Side-chain preferences of a minibinder against a HicB family antitoxin

The target is a type II toxin-antitoxin system HicB family antitoxin from Flavobacteriaceae.

Target sequence: MKLSKTLLTAIVEKTGTGFSAYIKEMDGVIAVGDSLAELKNSLNESLFHHLDYLNETEGSELSTDDYTIDYHIDLQQFFDYFKVINKSAFAESYLHINKSLFRQYTKGITSLSDKKLKKISTGLHQLAHELDDISLIS

Starting minibinder sequence: MSEAERERAELERLIRKIEKLAKKDPGSRFYQQAQKAAEMFKKAEKEHYKVAIKLAKFVLKVFER

This is the structural model for those sequences.
Amino acid sequence: MKLSKTLLTAIVEKTGTGFSAYIKEMDGVIAVGDSLAELKNSLNESLFHHLDYLNETEGSELSTDDYTIDYHIDLQQFFDYFKVINKSAFAESYLHINKSLFRQYTKGITSLSDKKLKKISTGLHQLAHELDDISLIS
Amino acid sequence: MSEAERERAELERLIRKIEKLAKKDPGSRFYQQAQKAAEMFKKAEKEHYKVAIKLAKFVLKVFER
């Protein structure tokens, strides 16, 4: 059995110029980035420096390889960033829910159950998986 | 002035800058992380001033991008 990694939660906020994030479980681990990819790289760098500090001050031997970072973003902010995703088409093709209701969820007008939020996340992961499997030809 | 005294003065300067940044948006959990970092650095002992200074500079760099 492979040793399990410790899960950390990154709370992501969309900013006017990009993104900010902080780690929920470790005080003062923060990052910014102009894209989600840049944010992830910056947060891993921040974690490395924070663990270096803890290793020095507490005599520990922590490595970024001992952690997995799970990124959490508000639904509304996610779709504000990912405007390339047609909300109506996504709701119909991946969620099979009413598109007007889905648009209300993404604008924060109608409250969203945890079950519905998980369904939306699953639909996004399905889309991402299908895209990852495709190579284009002309 | 001793090396430790110079390092303490530099760390205190960096802590003040971090705390000033934290006050820009006190309701933001992201900016509250700056205050949490400052509190951590205030607890640093003299043998750890150098690594605290290194991390404090990195924290400031994040806010100054």
């Amino acid at each position: 059995m492979k040793l399990s990694k410790t899960l950390l939660t990154a709370i992501v906020e969309k900013t006017g110029t990009g993104f900010s994030a902080y780690i929920k479980e470790m005080d003062g681990v923060i990052a910014v980035g102009d894209s989600l990819a840049e944010l992830k790289n910056s947060l891993n760098e921040s974690l490395f420096h924070h663990l270096d500090y803890l290793n020095e001050t507490e005599g520990s031997e922590l490595s970024t390889d001992d952690y997995t970072i799970d990124y959490h973003i508000d639904l509304q902010q996610f779709f504000d960033y990912f405007k390339v995703i047609n909300k109506s088409a996504f709701a119909e093709s991946y969620l099979h829910i009413n598109k007007s209701l889905f648009r209300q969820y993404t604008k924060g007008i109608t409250s969203l159950s945890d079950k519905k939020l998980k369904k939306i996340s699953t639909g996004l992961h399905q889309l991402a998986h299908e895209l990852d499997d495709i190579s284009l030809i002309s | 002035m001793s090396e430790a005294e110079r390092e303490r003065a530099e760390l205190e300067r960096l802590i003040r800058k971090i705390e000033k940044l934290a006050k820009k948006d006190p309701g933001s959990r992201f900016y509250q992380q700056a205050q949490k970092a400052a509190e951590m650095f205030k607890k640093a002992e003299k043998e750890h001033y150098k690594v605290a200074i290194k991390l404090a500079k990195f924290v400031l760099k994040v806010f100054e991008r």

All structures and outcomes described here are computed predictions, and none has been checked by experiment.

(1) The A37F mutation is predicted to compromise affinity for the target. Ala37, in helix 2 of the binder, only grazes target Gly28, whereas phenylalanine rests against both Gly28 and Ile30. Binder Arg65 also gains a hydrogen bond to the backbone of target Val32 and a salt bridge with target Glu38. However, binder Met40 and Leu55 lose contact with target His50, and binder Phe41 with target Tyr53, suggesting that the ring fits only at the expense of neighbouring packing. The starting design remains the parent.

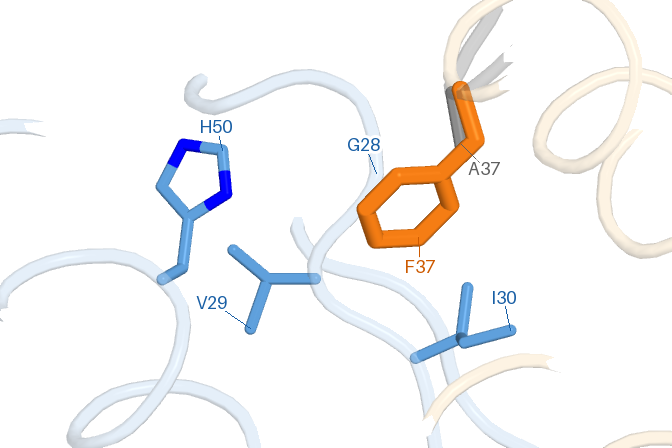
A37F beside target Gly28, Ile30 and His50, with the old side chain in gray, the new one in orange and target residues in blue. Only one of the repeated predictions is pictured each time, with dashes for its possible hydrogen bonds; the discussion ignores those that don't recur across predictions.

(2) With F30R, predicted binding deteriorates sharply relative to the parent. Phe30, in binder helix 2, lies across target strand residues Ser20, Ala21, Ile30 and Val32. The arginine variant cannot be placed reliably on the target, so its contacts are unknown. A flexible, charged side chain is presumably a poor match for this largely nonpolar patch, and Phe30 stays.

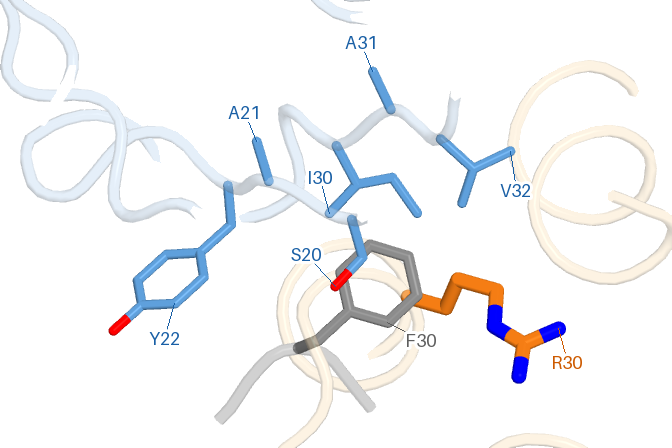
F30R, laid onto the parent's pose, with target Ser20, Ala21, Ile30 and Val32.

(3) F30S appears, in the model, to impair binding severely. Serine forms hydrogen bonds with target Ser20 and the backbone of Ala21, but the ring's packing disappears, and binder Val62 and Phe41 lose contact with target Ile30 and Tyr53, respectively. The new polar bonds seem unable to replace the burial of a broad hydrophobic surface. The parent is unchanged.

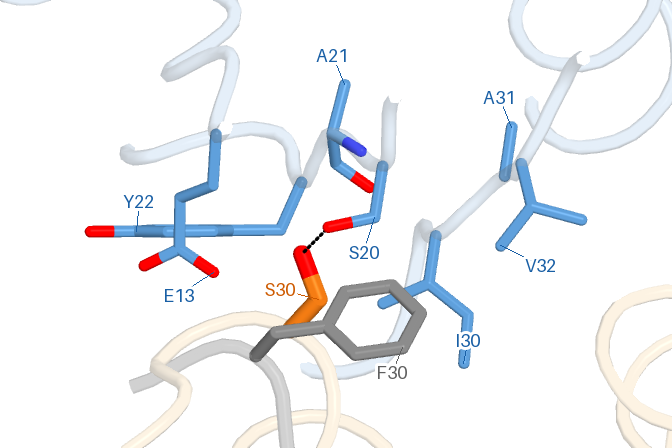
F30S among target Ser20, Ala21, Ile30 and Val32.

(4) K36R is predicted to be affinity-enhancing. At this position in binder helix 2, lysine and arginine both lie against target Asp27 and form a salt bridge with it. Elsewhere, binder Arg65 gains a salt bridge with target Glu38. The planar guanidinium group may pair more favorably with the carboxylate, although the local contacts are alike and do not establish the cause. This variant becomes the parent.

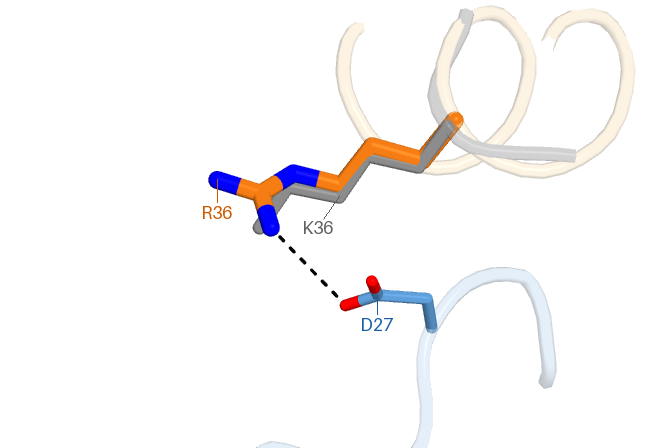
K36R next to target Asp27.

(5) The L55W mutation boosts predicted affinity for the target. Leu55, in binder helix 3, sits against His49, His50 and Tyr53 on a target helix, and tryptophan keeps these partners while reaching Gly28 in a target loop. The surroundings adjust: binder Met40 gains a backbone hydrogen bond with target Tyr53, and binder His48 and Val51 gain packing against target Glu56 and Asp52, respectively. In exchange, binder Met40 parts from target His50, binder Phe41 parts from target Tyr53, and binder Lys54 loses its salt bridge with target Asp52. The larger indole plausibly outweighs these losses by filling the space between helix and loop. L55W joins K36R in the parent.

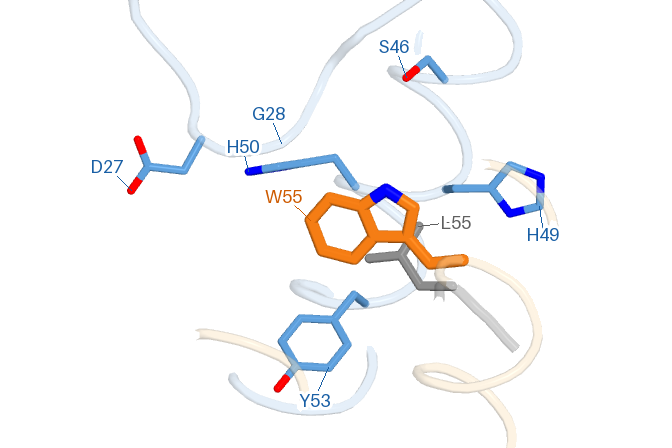
L55W with target Gly28, His49, His50 and Tyr53.

(6) With R29K, computed binding persists essentially unchanged. Arg29, in binder helix 2, leans on target Tyr22, and lysine does the same. Both offer a run of methylene groups to the aromatic ring, which may be all this contact requires. The parent keeps Arg29.

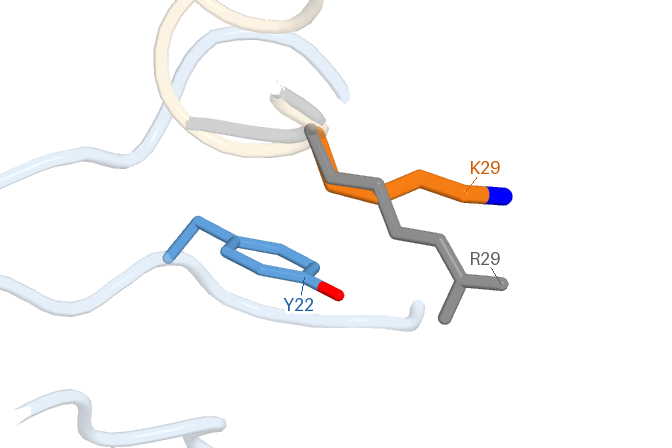
R29K alongside target Tyr22.

(7) F58N appears to have little effect on modelled binding. Phe58, in binder helix 3, covers target Glu45, Ser46 and His49. Asparagine retains packing only against His49 but forms a hydrogen bond with Ser46, while binder His48 loses its hydrogen bond to the backbone of target Glu56. On this polar stretch of the target, the new bond may offset the lost contacts. The mutation is not carried forward.

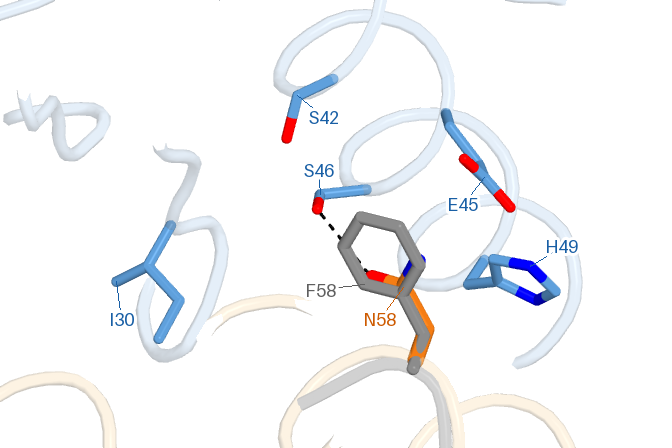
F58N facing target Glu45, Ser46 and His49.

(8) F30H is predicted to be strongly affinity-reducing. Histidine preserves the binder's contact with target Ser20 and Ala21 and adds a hydrogen bond to Ser20, but it lacks phenylalanine's contact with target Ile30 and Val32. An aromatic ring alone therefore seems insufficient, probably because the smaller, more polar imidazole leaves these hydrophobic side chains poorly covered. Phe30 is retained.

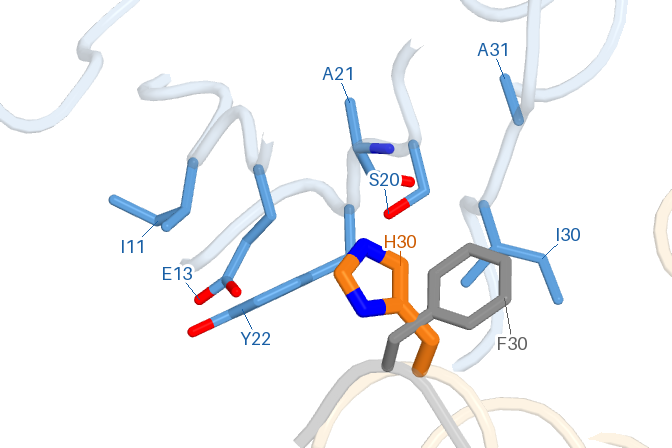
F30H near target Ser20, Ala21, Tyr22 and Ile30.

(9) The F58Q mutation is expected to spare affinity for the target. Glutamine, one methylene longer than asparagine, maintains the parent's contacts with target Glu45, Ser46 and His49 and adds a hydrogen bond to Ser46. That bond brings no clear advantage, perhaps because both partners must give up water to form it. The parent keeps Phe58.

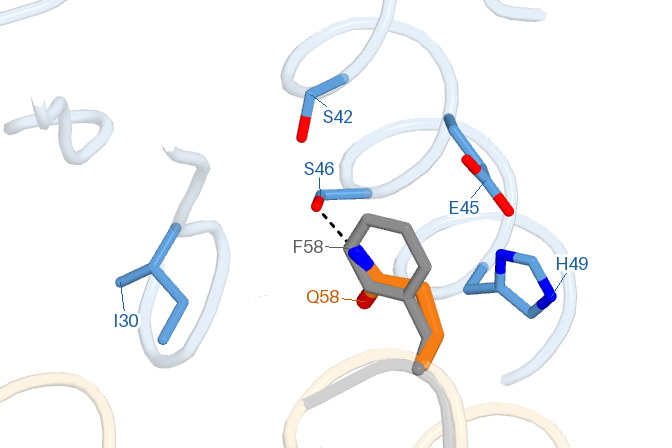
F58Q with target Glu45, Ser46 and His49.

(10) With V62M, predicted binding stays close to that of the parent. Val62, near the end of binder helix 3, touches target Ile30, Ala31 and Val32, whereas methionine touches only Ala31 and Val32. Remaining hydrophobic may be enough here, particularly as other binder residues still cover target Ile30. Val62 stays in place.

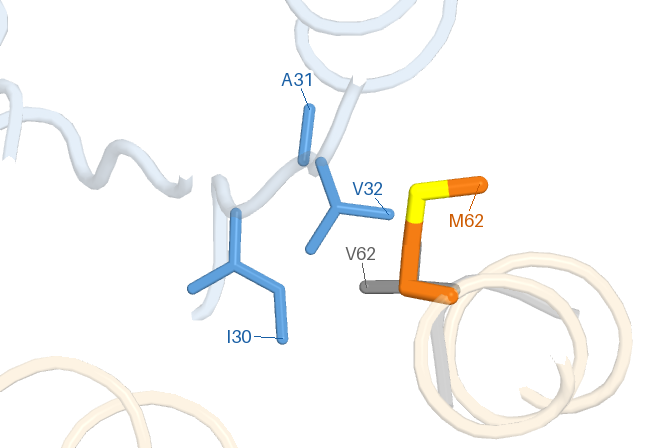
V62M beside target Ile30, Ala31 and Val32.

(11) F30Q appears to impair predicted binding greatly. Glutamine touches target Ile30 and forms a hydrogen bond with the backbone of Ala31, but gives up the ring's packing against target Ser20, Ala21 and Val32. A hydrogen bond from binder Arg29 to target Tyr22 and a salt bridge from binder Lys54 to target Asp52 also appear. As with serine, added polar contacts do not seem to compensate for uncovering the strand surface, and the variant is set aside.

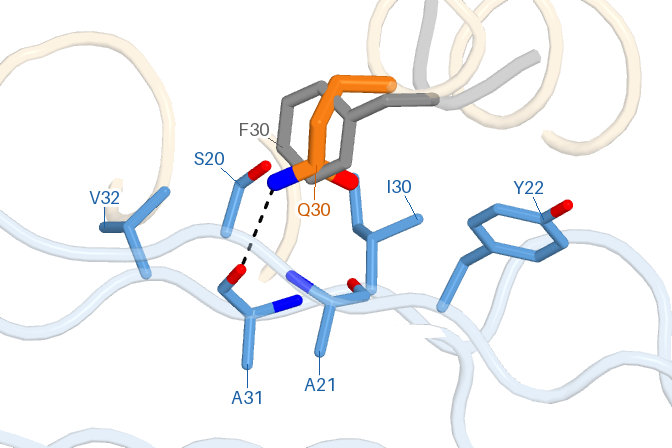
F30Q among target Ser20, Ala21, Ile30, Ala31 and Val32.

(12) R29P is computed to be roughly affinity-neutral. Proline rests against target Tyr22 as arginine does, which supports the view that this contact depends on nonpolar surface more than on charge. Proline often disrupts helices, but it may be tolerated here because the position lies near the start of binder helix 2. The parent is unchanged.

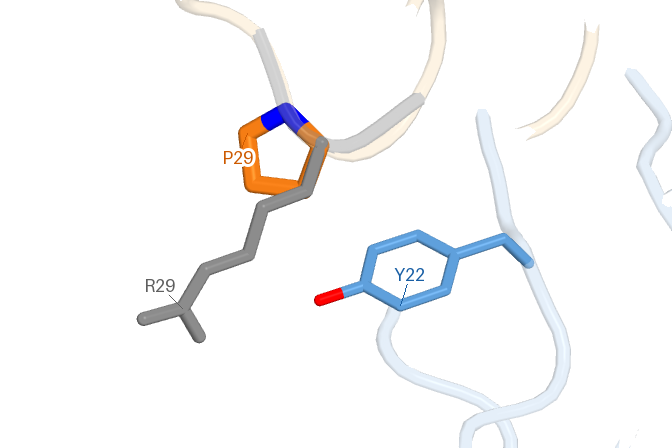
R29P next to target Tyr22.

(13) The W55Y mutation largely preserves predicted affinity. Tyrosine keeps the contacts with target His49, His50 and Tyr53, trades packing against target Gly28 for a hydrogen bond to its backbone, and also forms a hydrogen bond with His50. Binder Lys54 gains contact with target His49 and a salt bridge with target Asp52. Either large aromatic side chain thus seems able to span the target's helix and loop. Without a clear gain, Trp55 is kept.

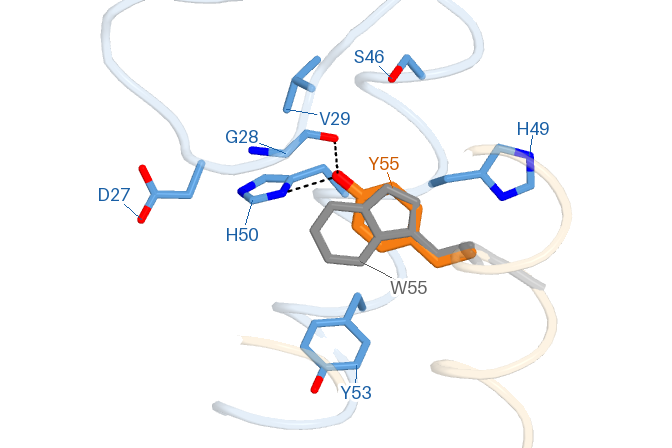
W55Y with target Gly28, His49, His50 and Tyr53.

(14) With K61Y, modelled binding holds at about the parent's level. Lys61, in binder helix 3, forms a salt bridge with target Glu45, while tyrosine finds no consistent partner on the target. The bridge therefore seems to contribute little, as is common for ion pairs exposed to water. Lys61 remains in the parent.

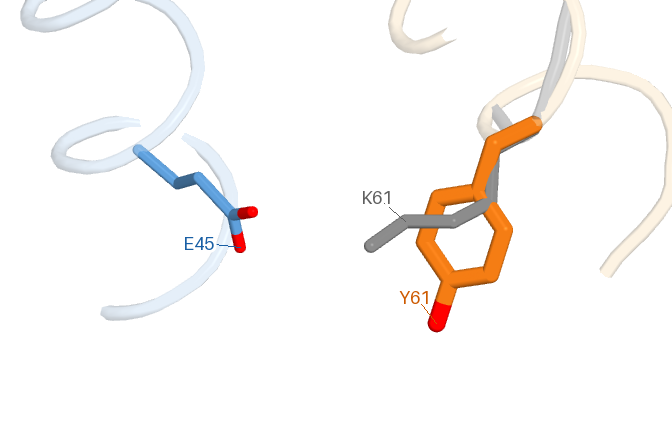
K61Y and target Glu45.

(15) M40Q appears to weaken binding in the model. Met40, in binder helix 2, lies against target Asp27 and Tyr53 and makes a backbone hydrogen bond with Tyr53. Glutamine keeps that bond and adds another to the backbone of Asp27, but loses the packing against both residues. Since the side chains are similar in length, the cost probably comes from replacing a nonpolar thioether with a polar amide. Met40 is retained.

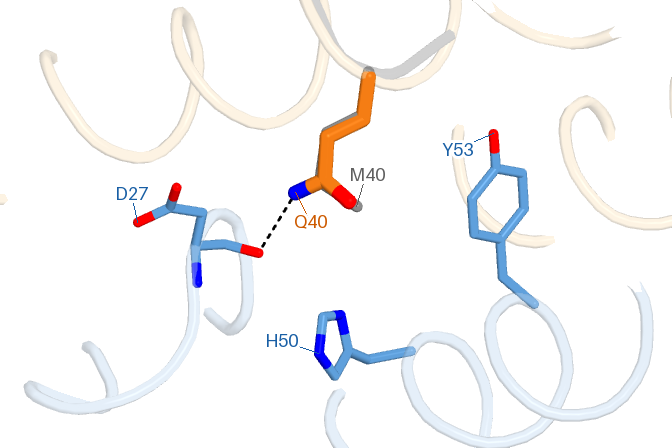
M40Q near target Asp27, His50 and Tyr53.

(16) M40L is predicted to be close to affinity-neutral. Leucine only brushes target Asp27 and Tyr53, and the backbone hydrogen bond seen with methionine is absent, so the contacts alone do not explain the tolerance. Taken with the glutamine result, this suggests that nonpolar character matters more at binder position 40 than any particular contact. The parent keeps methionine.

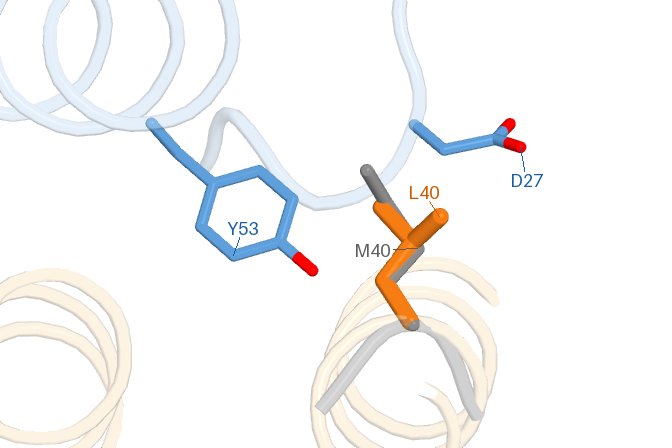
M40L beside target Asp27 and Tyr53.

(17) The F30Y mutation compromises predicted affinity, though less than the other replacements at this binder position. Tyrosine still covers target Ser20, Ala21 and Ile30 but loses Val32, and a new salt bridge between binder Lys54 and target Asp52 does not make up the difference. The shared six-membered ring probably preserves much of the fit, while the hydroxyl may shift the ring or be costly to bury. Phe30 stays.

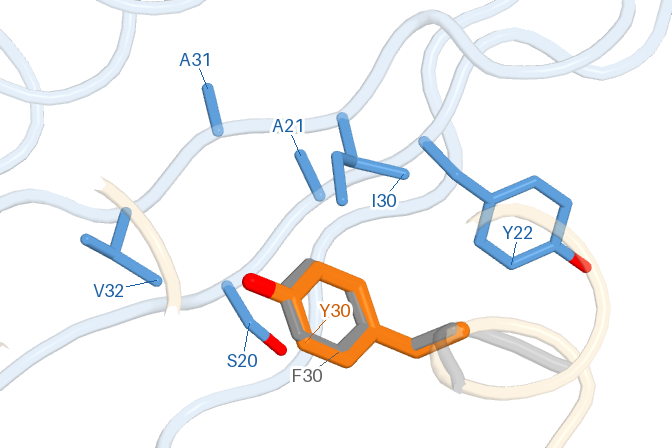
F30Y with target Ser20, Ala21, Ile30 and Val32.

The best design in the series carries K36R and L55W. It is predicted to bind far better than the starting design, and its interface is modelled with confidence.

Final sequence: MSEAERERAELERLIRKIEKLAKKDPGSRFYQQAQRAAEMFKKAEKEHYKVAIKWAKFVLKVFER

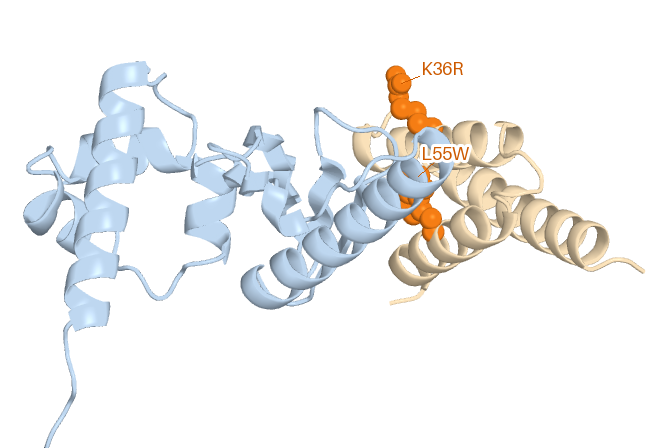
The whole final complex, with the target in pale blue, the binder in pale orange and the side chains that differ from the start, Arg36 and Trp55, as orange spheres.

The predictions favor a binder that covers the target's strand surface at Ser20, Ala21, Ile30 and Val32 with phenylalanine at position 30, where every replacement tried fares worse. They also favor a large aromatic residue, tryptophan or tyrosine, at binder position 55, reaching from target His49, His50 and Tyr53 to Gly28. Arginine is preferred to lysine at binder position 36, opposite target Asp27, and a nonpolar methionine or leucine suits position 40. Binder positions 29, 58, 61 and 62 accept the substitutions tried without clear gain or loss. The same predictions argue against a bulky ring at binder position 37, against polar or charged side chains at position 30, and against glutamine at position 40, even where such changes bring new hydrogen bonds.